# Nanobody replacements against a Treponema protein

The target is the type I restriction modification DNA specificity domain-containing protein from Treponema.

Target sequence: MQLGCCAEIRSGLVLSRKQARVKTENRYSLLTLKSIKPDATVSERDLGVFDAVESLNKEYLTEIGDVIVRTSMPYTSVLIDKKTYGMVVSSNFVIIRCYTDKLLPEYLFWLLNTETVKRDIFKNSAGNMLAAIKPQYFCDLDIELPSLREQKLIADFNMTARKELELLERLKTEKEKLYQFCLEDKNFEFIINKKGAVK

Starting nanobody, numbered sequentially along the chain: QVQLVESGGGSVQAGGSLRLSCAASGVSDSMIAGGWFRQAPGKQREFVAAIDAYGGITYYADSVKGRFTITRDNAKNTMYLQMDSLKPEDTAVYYCNAGETEDDNRLVYYWGQGTQVTVSS

The two are predicted to dock like this:
Amino acid sequence: MQLGCCAEIRSGLVLSRKQARVKTENRYSLLTLKSIKPDATVSERDLGVFDAVESLNKEYLTEIGDVIVRTSMPYTSVLIDKKTYGMVVSSNFVIIRCYTDKLLPEYLFWLLNTETVKRDIFKNSAGNMLAAIKPQYFCDLDIELPSLREQKLIADFNMTARKELELLERLKTEKEKLYQFCLEDKNFEFIINKKGAVK
Amino acid sequence: QVQLVESGGGSVQAGGSLRLSCAASGVSDSMIAGGWFRQAPGKQREFVAAIDAYGGITYYADSVKGRFTITRDNAKNTMYLQMDSLKPEDTAVYYCNAGETEDDNRLVYYWGQGTQVTVSS
């Protein structure tokens, strides 16, 4: 089944067309290239600000359940949730807005982040890292559309696995801090007293 | 400012191997991908290989697939191109390339000055 039959697909806003030179009442959080992290999460710290000359059409603002695809390498997709809705999306991204009755956004989020799809994007972007994929590619993309139950099983496994990997990385970081503190705290006085205090 | 410096080029006989290195300095945390391009005399610059910064997904031109291997050492901000089974057709100046996000929404690509690879019959 072609993705264009299951979802509304469009490019984000060409920012220069609506950008104000000064602060305005039409101020939005901006989903930036930098804010899209390799683990397919959105970094709040790296979000931008966009001052528009006028109120923006909702088609350029993120909605819960949107899958936002970076059109340049590494082609990362992110899933929009209650923390990331209502943001401006630039033409560096494609916005994919699924029908909930046919295609789960969480399943699509997993699918578009697979190596298989990323390699296919690369082939269809003239086979080089400098090219961006066009939105029509996603419209024409043939996807396997298993039952909603099967989609949910895959999506739930992916989201759980991603959370587990996040927690393991945090645990590793915290253990490194702890061990460094313990070794430095316990050995600092002993080492300094043996080497530096003789005088 | 990001600077890319290639090394490891040289002359080798057909069937030989070379390993190119590309050391990056001045990079930010937003480095997203790196790669290699080459330009033979009288030809346009062509894509050779790329690697993304995170997943380690690699991409190759058909002409080098199976013979060249791109790798990255993120700790050293260095990319490598292992070139095996070299052919005279691989003779070119090899340029490393890196992309990063500059400012909130601009993708910028940086180029090295190039290193010569010569493969003799």

All structures and binding effects described here are computed predictions, not laboratory measurements.

## Variant 1

Problem: The parent, meaning the best design so far, is initially the starting nanobody. Its CDR3 residue Arg106 only grazes target Leu33. What does tyrosine in place of Arg106 do?

Solution: Predicted affinity holds steady, and the parent is kept. Tyrosine also just brushes Leu33, suggesting that this side chain contributes little.

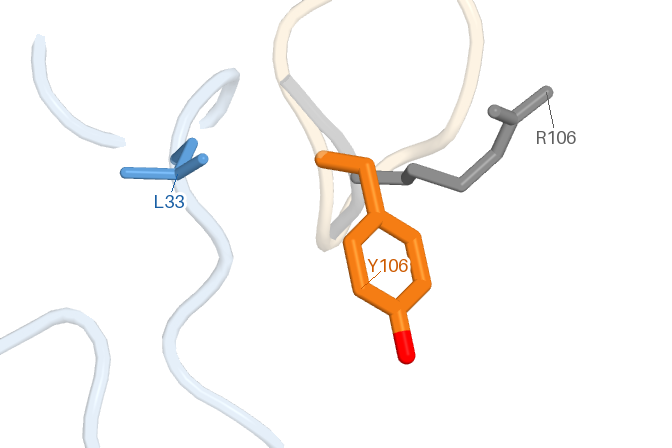
Tyrosine (orange) in place of Arg106 (gray), with target Leu33 (blue). Here and below, any dashes link polar atoms that lie close in one sampled model; some don't hold up in repeat predictions, and the text doesn't count them.

## Variant 2

Problem: Binder Tyr59, in CDR2, rests against target Met73, Arg119 and Phe122. How does arginine in place of Tyr59 fare?

Solution: Predicted affinity falls sharply, so Tyr59 stays. No reliable binding arrangement emerges. Losing the ring's packing and bringing a positive charge near target Arg119 are plausible causes.

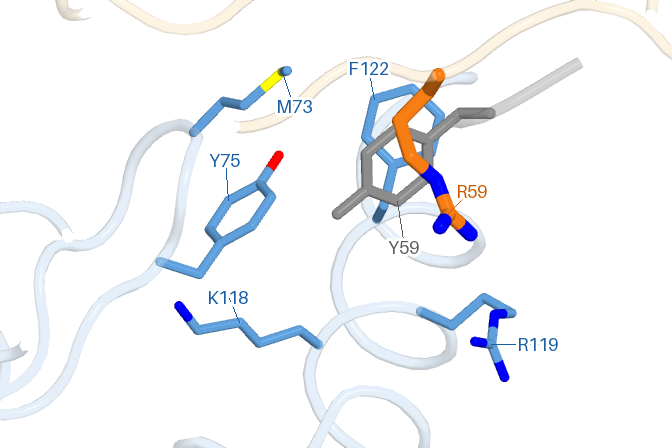
Arginine in place of Tyr59, with target Met73, Arg119 and Phe122.

## Variant 3

Problem: In CDR3, Asn97 lightly touches target Met129 and Leu130. What follows from aspartate in place of Asn97?

Solution: The variant matches the parent in predicted affinity and is not adopted. Aspartate packs against Met129, but placing a charge beside a nonpolar side chain may offset that contact.

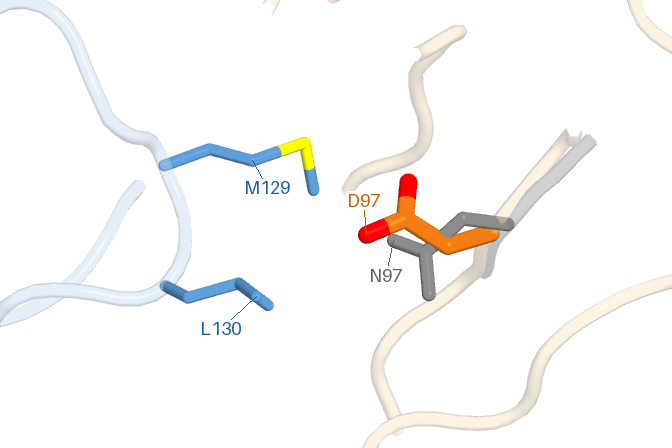
Aspartate in place of Asn97, with target Met129 and Leu130.

## Variant 4

Problem: Asp52 of CDR2 lies against Pro74 in a target loop. What happens with tyrosine in place of Asp52?

Solution: Predicted affinity falls, and Asp52 remains. Tyrosine reaches target Met73 as well as Pro74, so the contacts alone do not explain the loss. The ring may be too bulky here.

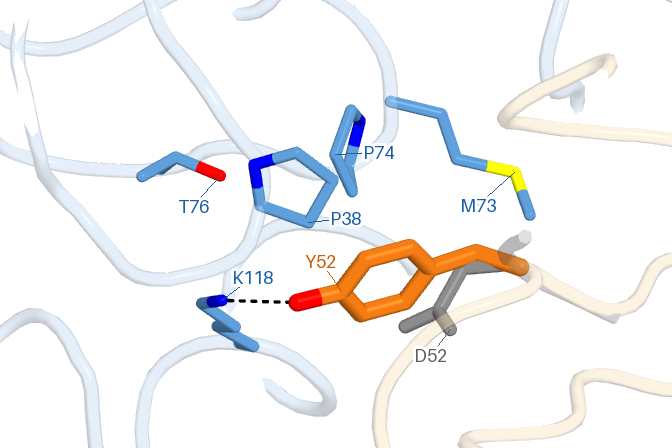
Tyrosine in place of Asp52, with target Met73 and Pro74.

## Variant 5

Problem: Tyr109 in CDR3 packs against target Met129 and Leu130 and hydrogen-bonds to the Met129 backbone. What is the effect of lysine in place of Tyr109?

Solution: The replacement is dropped because predicted affinity falls. Lysine keeps only the Leu130 contact. The nanobody shifts, gaining packing elsewhere on target Phe122, Met129 and Asn92 but losing contacts that include Thr32 and Lys34. Tyrosine probably helps anchor the Met129 loop.

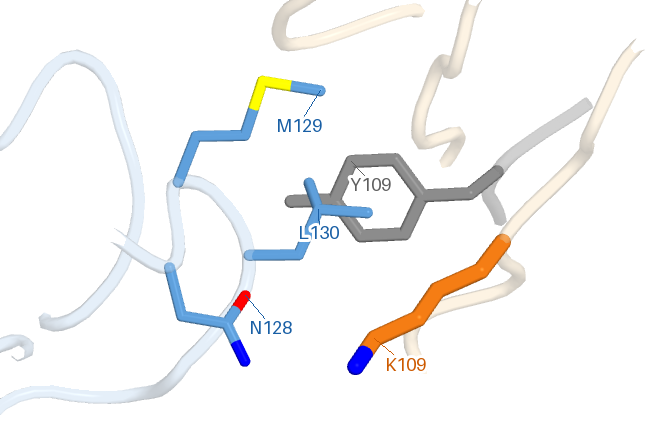
Lysine in place of Tyr109, with target Asn128, Met129 and Leu130.

## Variant 6

Problem: Gly34 in CDR1 scarcely reaches target Met129. How does serine in place of Gly34 compare?

Solution: Predicted affinity falls, so glycine is retained. Serine grazes target Met73, and the binder moves, losing its Asp104 and Tyr109 hydrogen bonds to the target backbone. Even a small side chain may disturb the fit here.

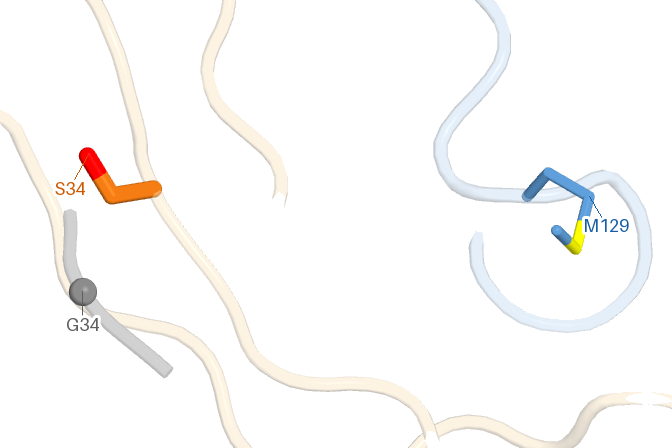
Serine in place of Gly34, with target Met129.

## Variant 7

Problem: Ile57 of CDR2 leans on Glu115 in a target helix. What does leucine in place of Ile57 do?

Solution: Predicted affinity rises, and this variant becomes the parent. Leucine touches both Glu115 and target Lys118, although binder Thr101 loses contact with target Lys34. Branching farther from the backbone may fit the hydrocarbon stems of these helix residues better.

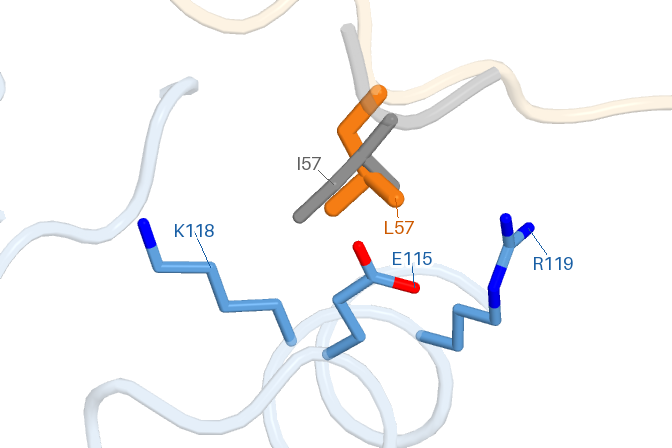
Leucine in place of Ile57, with target Glu115, Lys118 and Arg119.

## Variant 8

Problem: In the Leu57 parent, Tyr109 still hydrogen-bonds to target Met129 and packs against it and Leu130. How does lysine in place of Tyr109 fare in this setting?

Solution: Again predicted affinity falls, and tyrosine stays. Lysine touches only Leu130, while the binder shifts and CDR3 trades contacts at target Thr32 and Leu33 for Val14 and Leu15. The repeat suggests that flexible lysine cannot supply tyrosine's hold on Met129.

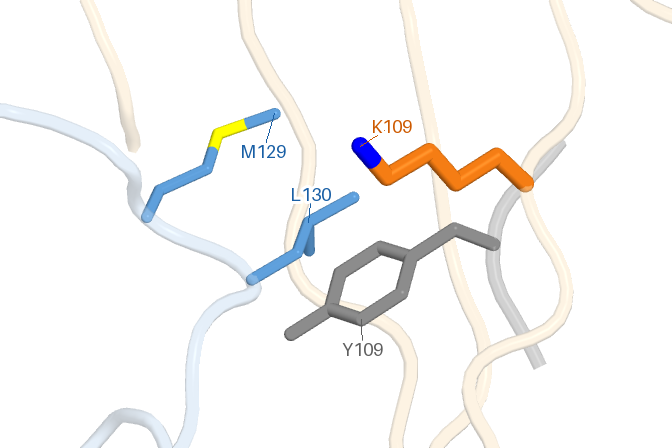
Lysine in place of Tyr109, with target Met129 and Leu130.

## Variant 9

Problem: Asn97 in CDR3 now sits against target Met129. What comes of threonine in place of Asn97?

Solution: Threonine is carried forward, as predicted affinity rises. It keeps the Met129 contact, and framework Phe47 gains packing against target Asn128 and Met129. Compact and less polar than asparagine or aspartate, threonine may let this loop settle against the framework.

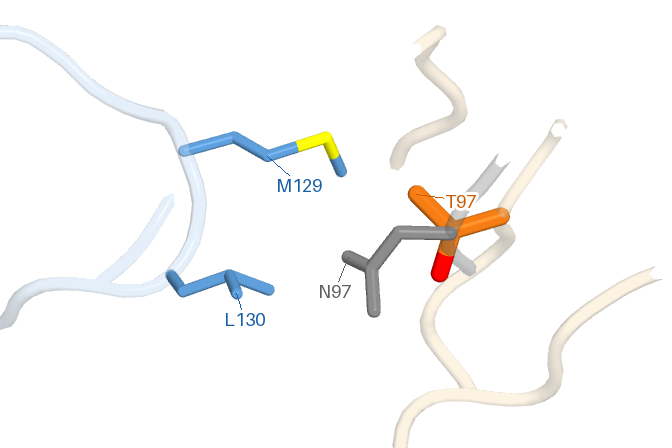
Threonine in place of Asn97, with target Met129 and Leu130.

## Variant 10

Problem: Asn105 of CDR3 touches target Thr32 and hydrogen-bonds with target Ser90, Asn92 and the Leu33 backbone. What happens with aspartate in place of Asn105?

Solution: Predicted affinity rises, making this the new parent. Aspartate keeps those contacts except the Ser90 bond, while binder Asp104 loses its contacts with target Thr32, Leu33 and Lys34. These losses do not explain the gain, though the negative charge may suit nearby Lys34.

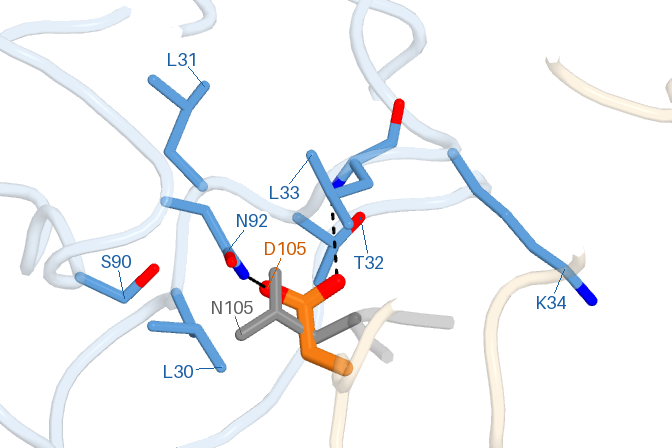
Aspartate in place of Asn105, with target Thr32, Leu33, Lys34, Ser90 and Asn92.

## Variant 11

Problem: Gly55 in CDR2 makes no consistent target contact. What is the effect of tyrosine in place of Gly55?

Solution: A steep fall in predicted affinity leaves the parent unchanged. Tyrosine packs against target Pro38 and hydrogen-bonds to its backbone, but the binder shifts, and its Ala50 and Thr97 leave target Met129. The ring may lever the interface apart, or the loop may need glycine's flexibility.

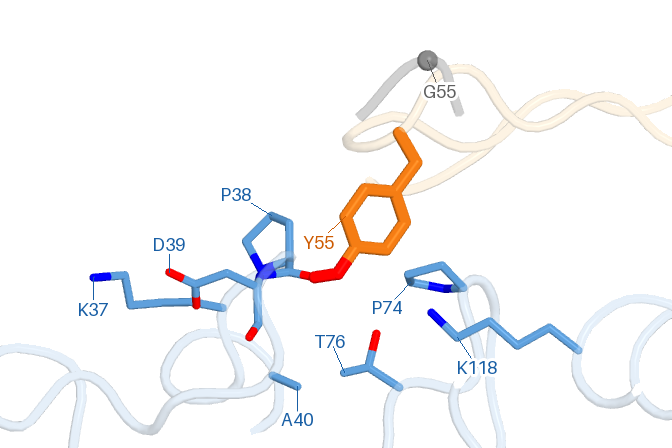
Tyrosine in place of Gly55, with target Lys37, Pro38 and Asp39.

## Variant 12

Problem: In the current parent, Thr101 of CDR3 contacts target Leu33 and Lys34. How does glutamate in place of Thr101 compare?

Solution: Predicted affinity is essentially unchanged, so Thr101 stays. Glutamate keeps both contacts and forms a salt bridge with target Arg70, while binder Asp105 gains a hydrogen bond to target Ser90. The cost of stripping water from the charges may cancel the benefit.

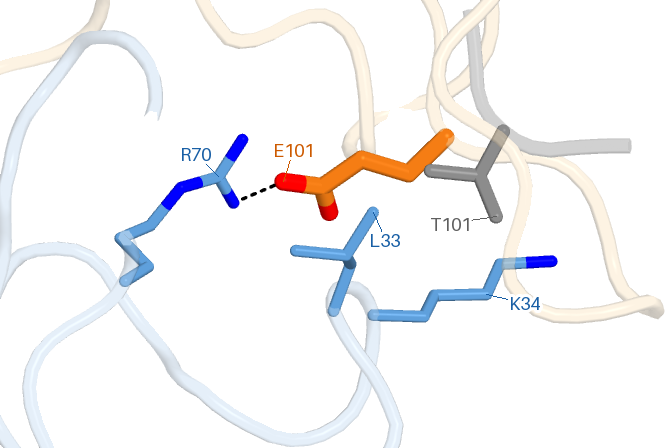
Glutamate in place of Thr101, with target Leu33, Lys34 and Arg70.

## Variant 13

Problem: Gly99 in CDR3 has no lasting contact with the target. What does alanine in place of Gly99 do?

Solution: Little changes in predicted affinity, and glycine is kept. The added methyl group finds no target partner either, which probably explains the indifference.

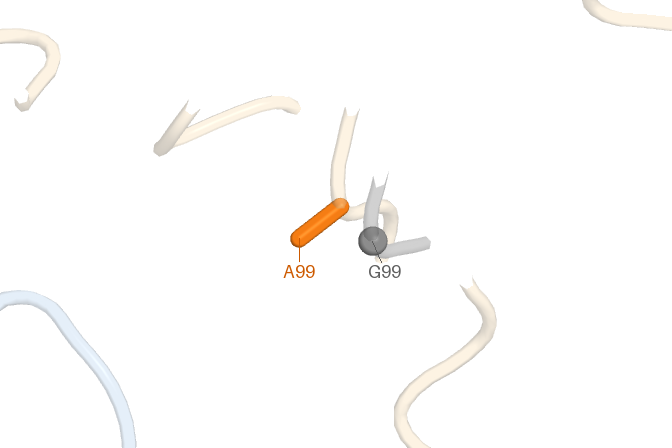
Alanine in place of Gly99, with no target residue near enough to draw.

## Variant 14

Problem: Ile32 of CDR1 rests on Arg70 in a target strand. What follows from valine in place of Ile32?

Solution: Predicted affinity stays level, and the parent stands. Valine touches target Arg70 and Pro74. Either branched, nonpolar side chain seems adequate.

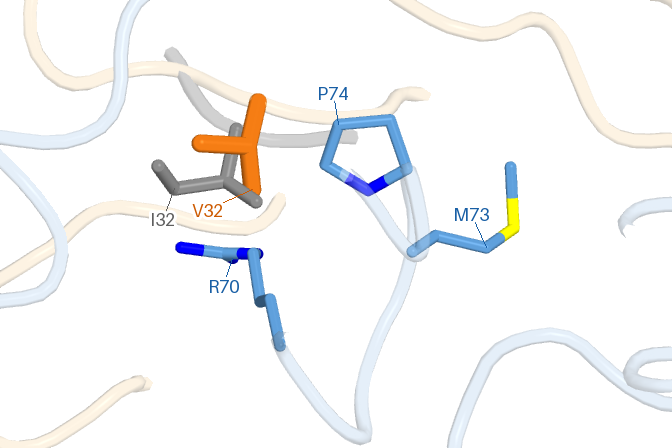
Valine in place of Ile32, with target Arg70, Met73 and Pro74.

## Variant 15

Problem: Leu57 in CDR2 lies across target Glu115 and Lys118. How does aspartate in place of Leu57 fare?

Solution: Predicted affinity falls a long way, so leucine remains. Aspartate forms a salt bridge with Lys118 but sits near the negative Glu115, and binder Tyr59 loses its packing against target Arg119. Repulsion and lost nonpolar contact probably outweigh the bridge.

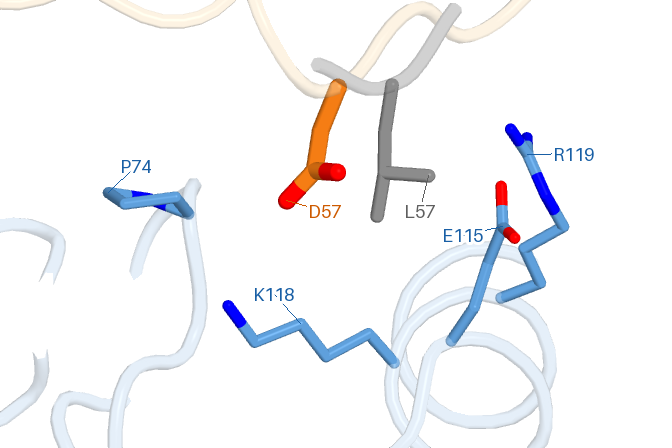
Aspartate in place of Leu57, with target Glu115, Lys118 and Arg119.

## Variant 16

Problem: Tyr54 of CDR2 contacts target Pro38 and Pro74. What comes of phenylalanine in place of Tyr54?

Solution: With predicted affinity about the same, tyrosine is retained. Phenylalanine touches only Pro38, suggesting that the hydroxyl and the Pro74 contact add little.

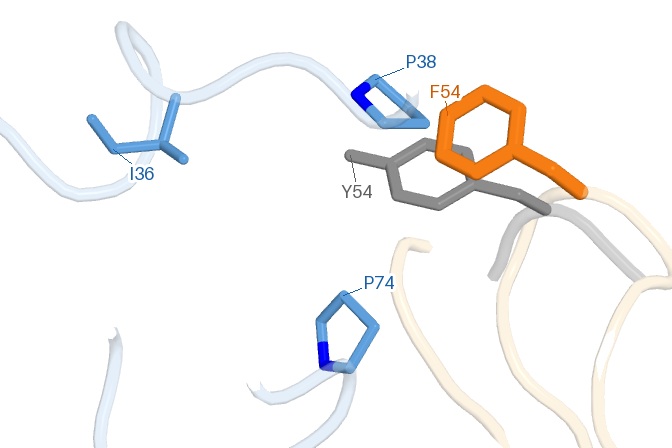
Phenylalanine in place of Tyr54, with target Ile36, Pro38 and Pro74.

## Variant 17

Problem: Asp52 in CDR2 still meets target Pro74. What happens with serine in place of Asp52?

Solution: Predicted affinity hardly moves, and Asp52 stays. Serine merely skims target Met73 and Pro74. Given the earlier result with tyrosine, small size seems to matter more here than charge.

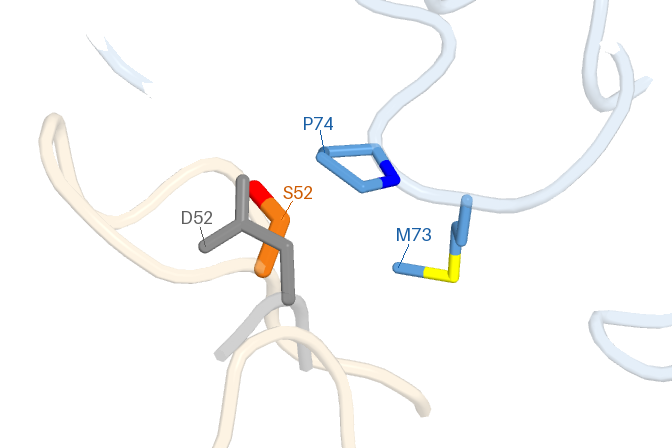
Serine in place of Asp52, with target Met73 and Pro74.

## Variant 18

Problem: The ring of Tyr54 in CDR2 lies against target Pro38 and Pro74. What does leucine in place of Tyr54 do?

Solution: The variant is on a par with the parent in predicted affinity and is not adopted. Like phenylalanine, leucine keeps only the Pro38 contact, so nonpolar packing appears sufficient without an aromatic ring.

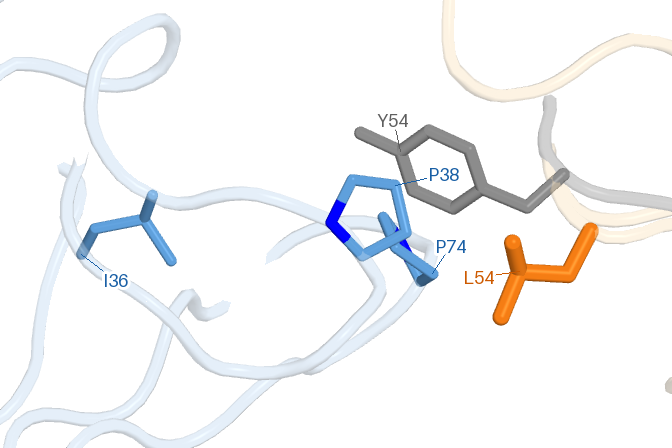
Leucine in place of Tyr54, with target Ile36, Pro38 and Pro74.

## What this target wants from a binder

The best design carries leucine in place of Ile57, threonine in place of Asn97 and aspartate in place of Asn105. Its predicted affinity is far above that of the starting nanobody, and its interface is modelled with confidence.

Final sequence: QVQLVESGGGSVQAGGSLRLSCAASGVSDSMIAGGWFRQAPGKQREFVAAIDAYGGLTYYADSVKGRFTITRDNAKNTMYLQMDSLKPEDTAVYYCTAGETEDDDRLVYYWGQGTQVTVSS

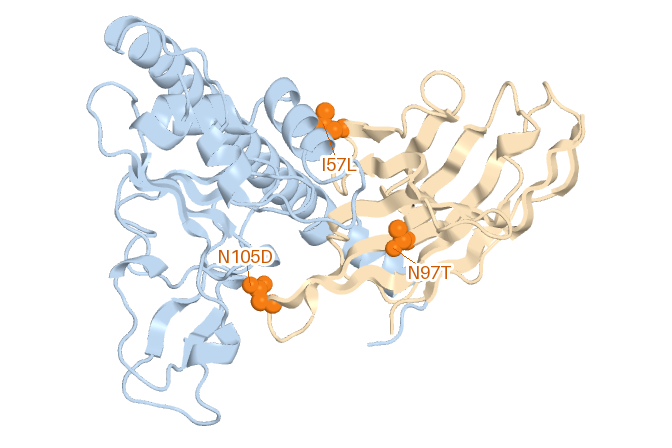
The whole final complex, with the target pale blue, the binder pale orange and the side chains that differ from the start as orange spheres.

The predictions favor a largely nonpolar surface around target Met129 and Leu130. Binder Tyr109 supplies packing and a hydrogen bond there, and threonine suits position 97. Binder Phe37, Phe47, Ala50 and Trp111 complete this surface, although no variant tests them.

Along the target helix from Glu115 to Phe122, the preferred binder residues are aromatic Tyr59 and nonpolar Leu57. Near target Thr32, Leu33 and Asn92, the predictions favor a hydrogen-bonding aspartate at binder position 105. Binder positions 32 and 54 accept the nonpolar alternatives tried, position 52 accepts a small polar residue, and the replacements at 99, 101 and 106 make little difference.

On the binder, the predictions argue against arginine at 59, lysine at 109, aspartate at 57, a bulky ring at 52 or 55, and even serine in place of Gly34. A new salt bridge or hydrogen bond does not by itself raise predicted affinity, especially when existing packing is lost.